# Side-chain changes in a minibinder against PilT

The target is a bacterial protein annotated as twitching motility protein PilT, and the sequence used here may represent a single domain. The binding site is a largely helical, nonpolar surface bordered by loops.

Target sequence: MRLLLDTHVVLWAATDSPRLTPRARALLRSTENTLIVSAATHWEISIKNSLARPDFDVDVEALRSGLQANGYVDLPITAAHAAVLAGLPDLHRDPFDRMLVAQALAEGLTLVTADDRILDYPVSTIKV

Starting design, a 63-residue minibinder: MTKDELLEEGAKINFEALKEARKEVKKFQEENKDEEALEELRDKVWDAATKVFEEILRIVAKA

In silico complex, binder last:
């Protein structure tokens, strides 16, 4: 499967977090799956860093390099993705999550998410 | 939309709200103020940054 990972899943994978469920770990380990990380996720992380919270300090360049070295595929944002976003129902206020939904629809990806609210969109999802 | 039209639309993006919100957080942290009030200022930075992101996406959708 071609799996688009939401921001939480990306961060949990990168830190080998105990928050990764056995299901999420199995998805990430399977050689049958292509693991995809959106530019929207990297943008969201950069904004979170700028908030200067004491418990959030992610080296974005190291994250990108480490993901690439482990075979994760970067997905840029295209005009086609932005056009799909414009047509989405207003079910979720987080613009980064809405972009992930749009990209999954446009590219035929399955979105791996920890957020129940994303399940309301008409997109292939795996809740982890 | 042509390249020149896309660049013209991009120049209209207003970053001033984001710049001002970030300055407010920095000043508040230097003054060692209430952490709850700091979280409200961080929410302003988040809101301003997400609005810039959305405006960029609207421009990209026209390309």
């Amino acid at each position: 499967m071609r799996l688009l990972l939401d921001t939480h899943v990306v961060l949990w994978a990168a830190t080998d977090s105990p928050r990764l469920t056995p299901r999420a770990r199995a998805l990430l380990r399977s050689t049958e799956n292509t693991l995809i990380v959106s530019a929207a996720t990297h943008w969201e992380i950069s904004i979170k860093n700028s908030l200067a919270r004491p418990d959030f300090d992610v080296d974005v360049e190291a994250l990108r390099s480490g993901l690439q070295a482990n075979g994760y595929v970067d997905l840029p944002i295209t005009a086609a993705h932005a056009a799909v976003l414009a047509g989405l129902p207003d079910l979720h206020r987080d613009p980064f999550d809405r972009m992930l939904v749009a990209q999954a629809l446009a590219e035929g990806l399955t979105l791996v998410t920890a957020d129940d609210r994303i399940l309301d969109y008409p997109v292939s999802t795996i809740k982890v | 939309m042509t390249k020149d039209e896309l660049l013209e639309e991009g120049a209209k993006i207003n970053f001033e709200a984001l710049k001002e919100a970030r300055k407010e957080v920095k000043k508040f942290q230097e003054e060692n103020k209430d952490e709850e009030a700091l979280e409200e200022l961080r929410d302003k930075v988040w809101d301003a940054a997400t609005k810039v992101f959305e405006e960029i996406l609207r421009i990209v959708a026209k390309a």

One target helix supplies Trp43, Ile47 and Leu51 and leads into a loop bearing Ala52, Arg53 and Asp57. The nonpolar surface continues across Ile77, in another loop, and the helical residues Ala79, Ala82, Leu85, Pro95, Phe96 and Met99. The starting binder meets this site mainly through its second helix.

All structures and binding outcomes described here come from computation, and none has been measured. Each mutant is made from, and compared with, the best design so far.

## Phe53Ile/Ile56Leu/Ala61Val

These changes all lie in the binder's second helix. Phe53 rests against target Trp43, Ile77, Pro95 and Phe96, while Ile56 touches target Trp43 and Ala61 meets target Ala82.

The mutant scores below the starting design and is discarded. It cannot be placed reliably on the target, so its contacts are unknown. Losing the aromatic ring may leave a gap, but either of the other changes could contribute.

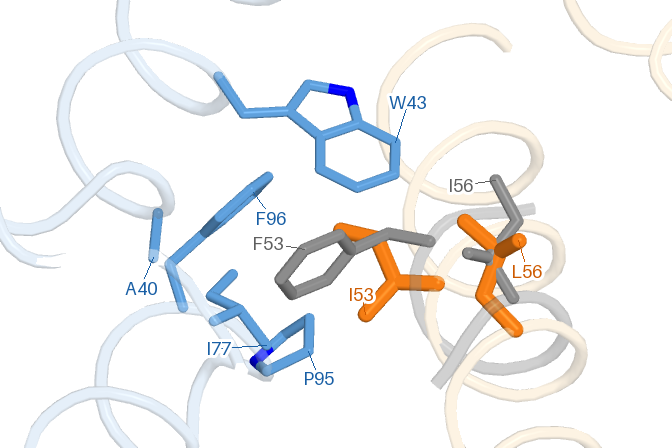
Phe53Ile/Ile56Leu near target Trp43, Ile77, Pro95 and Phe96, with old side chains in gray, new ones in orange and target residues in blue. Here and below, any dashes link polar atoms that lie close in one sampled model; some don't hold up in repeat predictions, and the text doesn't count them.

## Ala61Ile

Near the end of the second helix, binder Ala61 touches target Ala82. Isoleucine replaces its methyl group with a larger, branched side chain.

Predicted affinity decreases, and alanine stays. No dependable binding arrangement emerges. The space against the target helix may be too tight for isoleucine, which also favors helix formation less than alanine does.

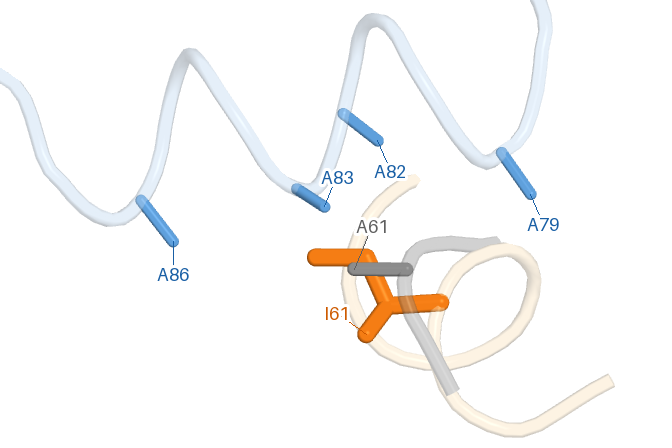
Ala61Ile beside target Ala79, Ala82, Ala83 and Ala86.

## Glu39Phe/Arg42Val/Phe53Ile

Binder Glu39 forms a salt bridge with target Arg53, and binder Arg42 hydrogen bonds to the backbone of target Leu51 and Ala52. Both become nonpolar, while Phe53 gives up its ring beside target Trp43 and Phe96.

This combination is inferior by the score and is dropped. Its position on the target is uncertain. The new side chains cannot form those polar interactions, a plausible cost that cannot be separated from the change at 53.

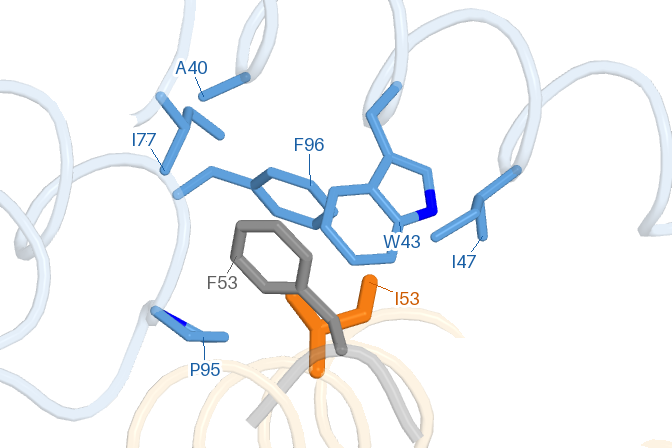
Phe53Ile among target Trp43, Ile47, Ile77, Pro95 and Phe96.

## Trp46Tyr

Binder Trp46, in the second helix, lies against target Glu44, Ile47, Lys48 and Phe96. Tyrosine offers a smaller ring carrying a hydroxyl group.

The mutant is expected to be a weaker binder, so tryptophan is retained. There is no trustworthy model of the new contacts, but the design may depend, in its present form, on the broad surface of the indole ring.

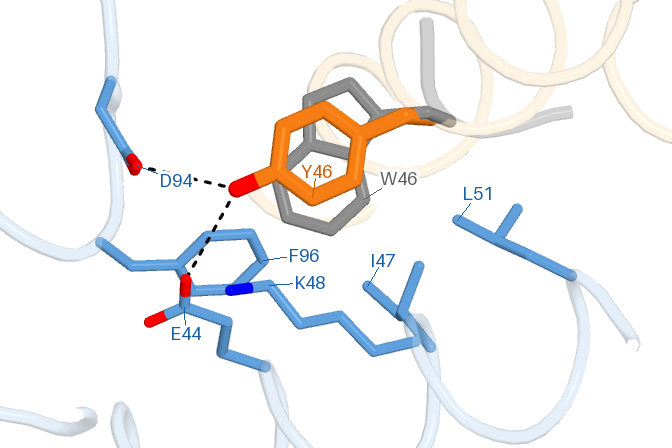
Trp46Tyr with target Glu44, Ile47, Lys48, Leu51 and Phe96.

## Val60Phe

Binder Val60 contacts target Ala79 and Ala82 at one end of the interface. Phenylalanine adds considerable bulk there.

Predicted affinity is essentially unchanged, and valine is kept. The new ring touches target Ile77 in place of the alanines, apparently exchanging one nonpolar contact surface for another of similar value.

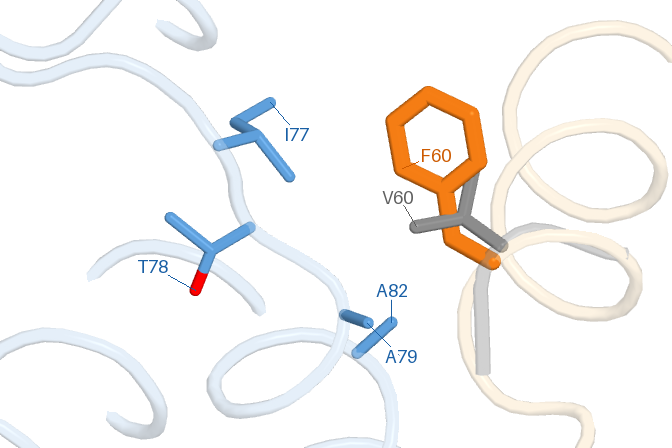
Val60Phe near target Ile77, Thr78, Ala79 and Ala82.

## Trp46Leu/Phe53Trp/Ile56Gln

Binder Trp46 and Phe53 both contact target Phe96, while Phe53 and Ile56 share target Trp43. The changes shrink position 46, enlarge 53 and make 56 polar.

The mutant scores below the starting design and is set aside, with its binding geometry unresolved. Moving bulk along the helix may spoil the fit, and glutamine may be costly to bury without a hydrogen-bond partner.

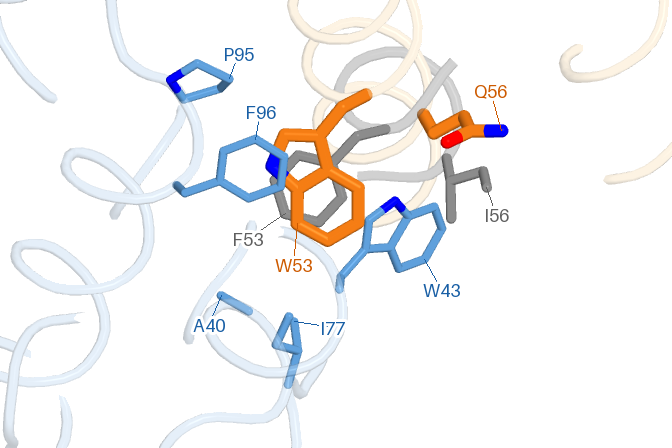
Phe53Trp/Ile56Gln beside target Trp43, Ile77, Pro95 and Phe96.

## Ala49Ile/Val60Gln/Ala61Tyr

Here three small binder side chains grow. Ala49 faces target Ile47, Val60 meets target Ala79 and Ala82, and Ala61 also touches Ala82.

A weaker binder is predicted, and none of the changes is kept. The complex is too uncertain to inspect. Crowding at position 61 would agree with Ala61Ile, although this mutant does not isolate it.

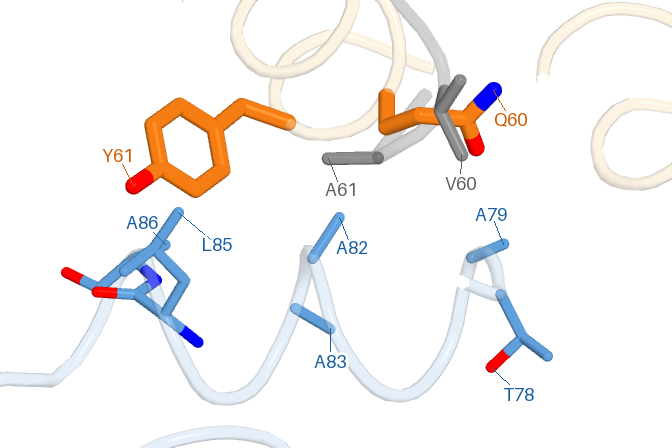
Val60Gln/Ala61Tyr near target Ala79, Ala82, Ala83 and Leu85.

## Arg22Leu/Ala49Met/Leu57Val

Arg22, in the binder's first helix, touches target Ser50. In the second helix, Ala49 contacts target Ile47, and Leu57 reaches target Leu85 and Met99.

By the score the mutant is inferior, so the starting design remains. No clear placement is found. Valine might be too short at 57, or methionine too large at 49, and the loss of arginine could also matter.

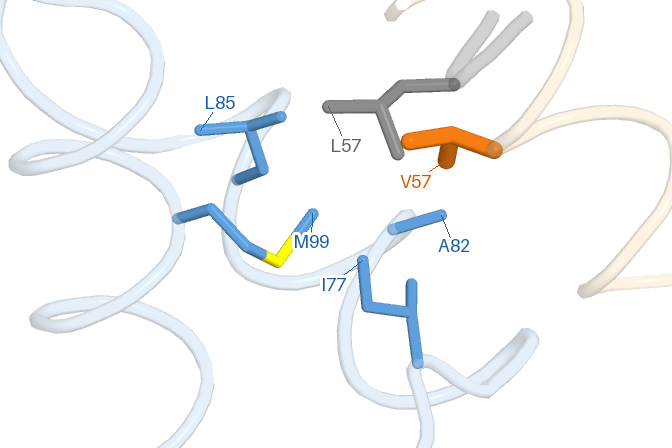
Leu57Val with target Ile77, Ala82, Leu85 and Met99.

## Leu57Met

Binder Leu57, against target Leu85 and Met99, becomes methionine, which is also nonpolar but longer and unbranched.

Predicted affinity increases, making this the best design so far. Met57 retains both partners and adds target Trp43 and Ile77. Nearby, binder Phe53 trades target Ile77 for Met99, and binder Thr50 loses target Phe96. The flexible methionine probably fills the space between these nonpolar residues more completely than leucine.

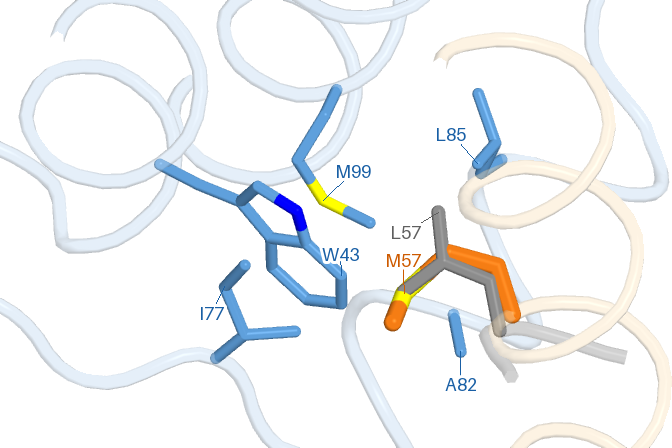
Leu57Met among target Trp43, Ile77, Ala82, Leu85 and Met99.

## Phe53Gln/Glu54Phe/Val60Ile

With Met57 in place, binder Phe53 contacts target Trp43, Pro95, Phe96 and Met99. Its neighbor Glu54 touches target Pro95, and Val60 sits against target Ala79 and Ala82.

The mutant scores far below the best design so far and is rejected. Its contacts cannot be assigned with confidence. Putting a polar amide in the nonpolar surroundings of position 53 is a likely cause, though not an isolated one.

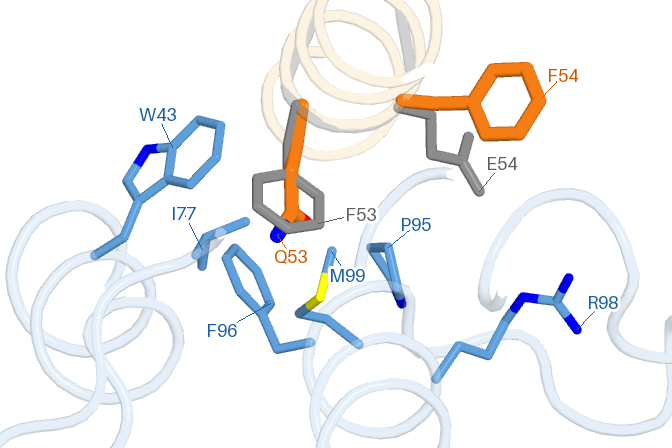
Phe53Gln/Glu54Phe near target Trp43, Pro95, Phe96, Arg98 and Met99.

## Ile56Val/Met57Trp/Val60Leu

Binder Ile56 touches target Trp43, Met57 lies among target Trp43, Ile77, Leu85 and Met99, and Val60 meets target Ala79 and Ala82. All three stay hydrophobic but change size.

Predicted affinity decreases, and the Leu57Met design stands. The mutant has no well-defined binding mode. A rigid indole may not fit where methionine bends into place, but the flanking changes could share responsibility.

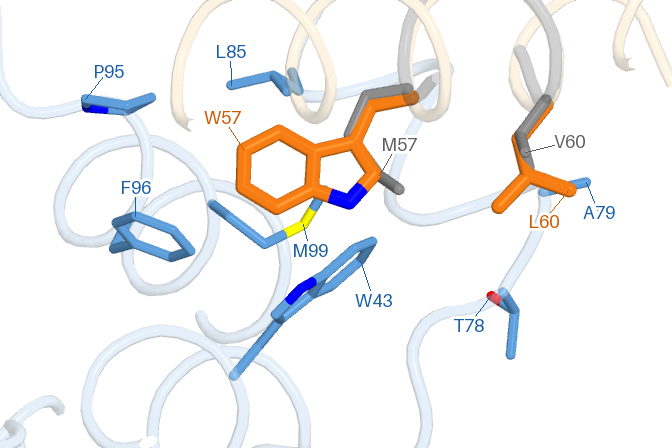
Met57Trp/Val60Leu with target Trp43, Ala79, Leu85 and Met99.

## Arg22Phe/Phe53Leu/Ala61Glu

Binder Arg22 now only grazes target Ser50. Phe53 contacts the cluster around target Trp43 and Phe96, and Ala61 faces target Ala82.

This mutant is expected to be a much weaker binder and is not carried forward. Without a reliable complex, the cause is open. Loss of the ring at 53 and a larger, charged group at 61 are both reasonable suspects.

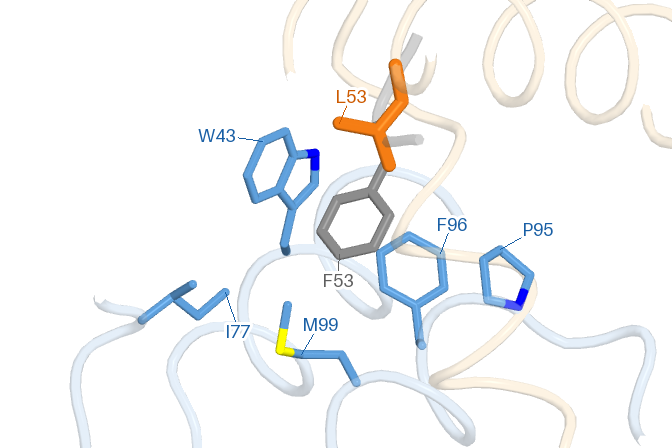
Phe53Leu, with the mutant superimposed on the earlier design's pose, near target Trp43, Ile77, Pro95, Phe96 and Met99.

## Glu54Phe

Binder Glu54 lies against target Pro95 and forms no salt bridge with the target. Its change to phenylalanine is now made alone.

The mutant is superior by the score and becomes the best design so far. Phe54 keeps target Pro95 and reaches Leu85, plausibly covering more nonpolar surface. In the binder's first helix, Lys3 gains contact with target Ala79, Asp4 hydrogen bonds to that residue's backbone, and Leu7 meets target Ile77. Meanwhile, binder Trp46, Phe53 and Val60 lose target Glu44, Pro95 and Ala82, respectively, so the benefit may reflect a wider adjustment.

The same change was part of Phe53Gln/Glu54Phe/Val60Ile, showing that an unfavorable combination can conceal a useful member.

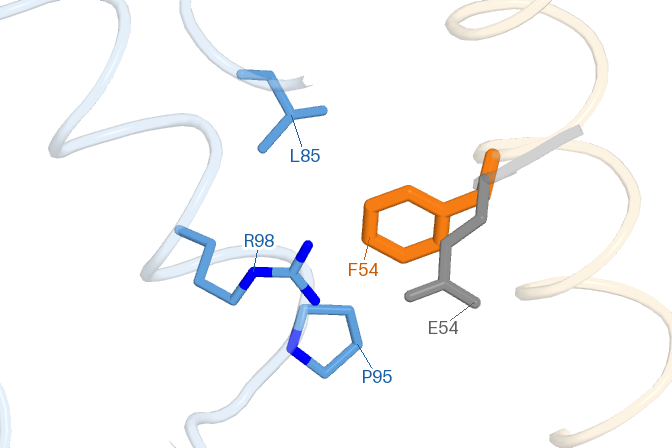
Glu54Phe beside target Leu85, Pro95 and Arg98.

## Trp46Phe

In the design carrying Phe54 and Met57, binder Trp46 contacts target Ile47, Lys48, Leu51 and Phe96. Phenylalanine keeps the position aromatic but reduces its size.

Predicted affinity decreases sharply, and the change is not adopted. The mutant cannot be positioned with any certainty. As with tyrosine, the smaller ring may give up contact that this particular sequence needs.

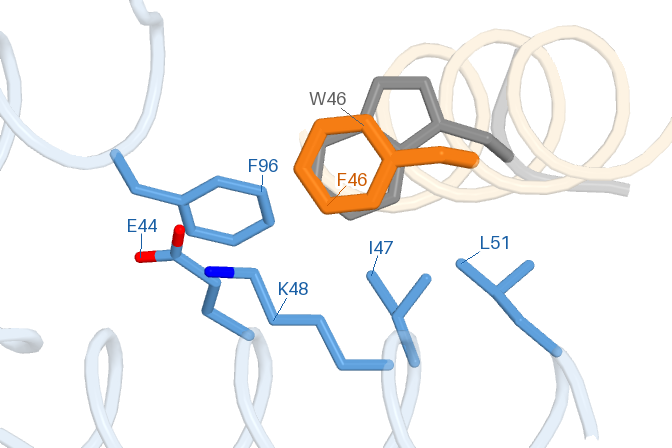
Trp46Phe near target Ile47, Lys48, Leu51 and Phe96.

## Asn14His/Trp46Phe/Phe54Glu

Asn14, in the binder's first helix, makes only glancing contact with target Trp43. Its change to histidine accompanies a smaller ring at 46, where tryptophan meets target Ile47, Lys48, Leu51 and Phe96. Phe54, against target Leu85 and Pro95, returns to glutamate.

The mutant scores far above the best design so far and replaces it. His14 both rests against target Trp43 and hydrogen bonds to it. Phe46 contacts target Ile47 and Leu51, Glu54 touches target Pro95, and binder Phe53 regains Pro95.

Histidine's polar ring suits a tryptophan partner and may anchor the first helix, making a large residue at 46 less necessary. It is never tested alone, however. What the comparison shows is that Trp46Phe, very unfavorable by itself, is accommodated when Asn14His and Phe54Glu come with it.

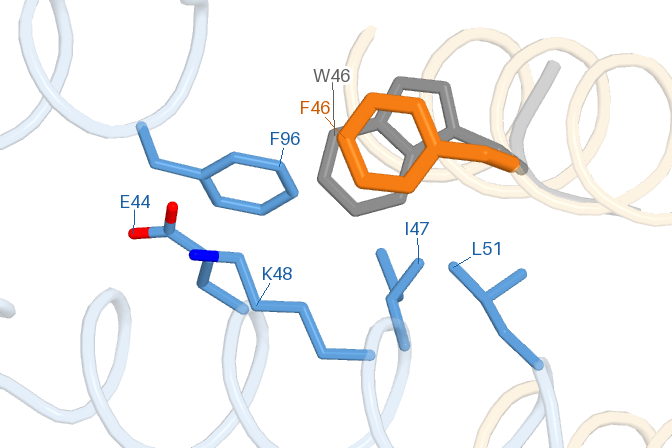
Trp46Phe within the triple mutant, with target Ile47, Lys48, Leu51 and Phe96.

## Phe15Arg/Arg22Thr/Arg42Glu

Binder Phe15 lies against target Trp43 and Ser46. Arg22 now touches target Ser50 and Ala52, hydrogen bonds to the backbone of target Asn49 and forms a salt bridge with target Asp57. Binder Arg42 hydrogen bonds to the backbone of target Leu51 and Ala52, despite the like charge of target Arg53 nearby.

The mutant is far inferior by the score and is discarded. Arg15 makes no persistent target contact, and Thr22 keeps only Ser50. Glu42 still touches Leu51 and pairs with Arg53, but the backbone hydrogen bonds disappear, as does the salt bridge from binder Glu39. Binder His14 and Phe46 gain target Ile47 and Lys48, respectively. Removing the charge repulsion thus seems merely to exchange one salt bridge for another, while the three changes together sacrifice aromatic contact and polar anchors.

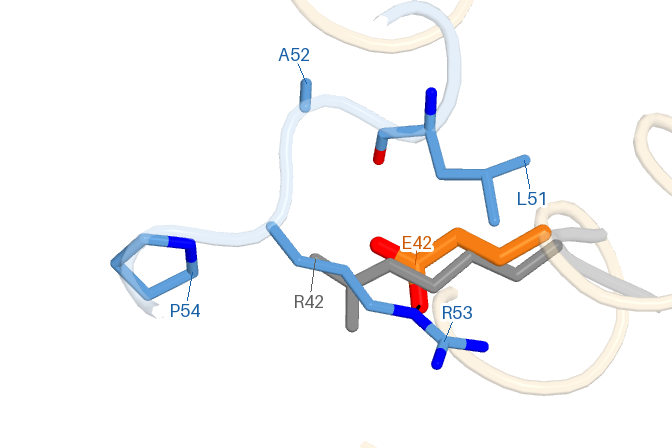
Arg42Glu beside target Leu51, Ala52, Arg53 and Pro54.

## The design carrying Asn14His/Trp46Phe/Leu57Met

The best design overall differs from the start at these three positions, since position 54 has returned to glutamate. It is expected to be a far stronger binder than the starting design, and its interface, which involves both helices, is predicted with confidence.

Final sequence: MTKDELLEEGAKIHFEALKEARKEVKKFQEENKDEEALEELRDKVFDAATKVFEEIMRIVAKA

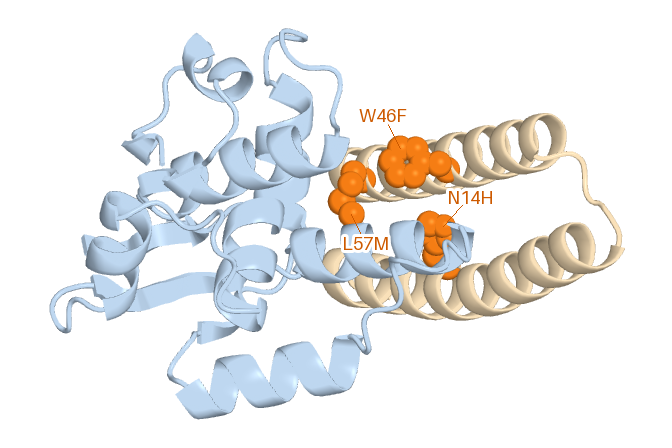
The whole final complex, with the target in pale blue, the binder in pale orange and the side chains changed by Asn14His/Trp46Phe/Leu57Met as orange spheres.

## What this target asks of a binder

The predictions favor a nonpolar core around target Trp43. Flexible methionine at binder position 57, reaching from Trp43 to target Ile77, Leu85 and Met99, is supported by a single change. Phenylalanine appears preferred at 53, although every replacement there came with other changes. From the first helix, His14 supplies a hydrogen-bonding ring and Phe15 an aromatic face against the same tryptophan.

At the polar edge, the favored design keeps binder Arg22 and Arg42 for backbone hydrogen bonds, with Arg22 and Glu39 pairing with target Asp57 and Arg53, respectively. At the other end, alanine suits binder position 61, while 60 accepts valine or phenylalanine. Positions 46 and 54 depend on context: tryptophan at 46 and phenylalanine at 54 are preferred alongside Asn14, yet the highest predicted affinity comes from His14, Phe46 and Glu54 together.

The predictions argue against adding bulk at 61, shrinking the ring at 46 in isolation, and combinations that replace Phe53 or strip away the polar anchors.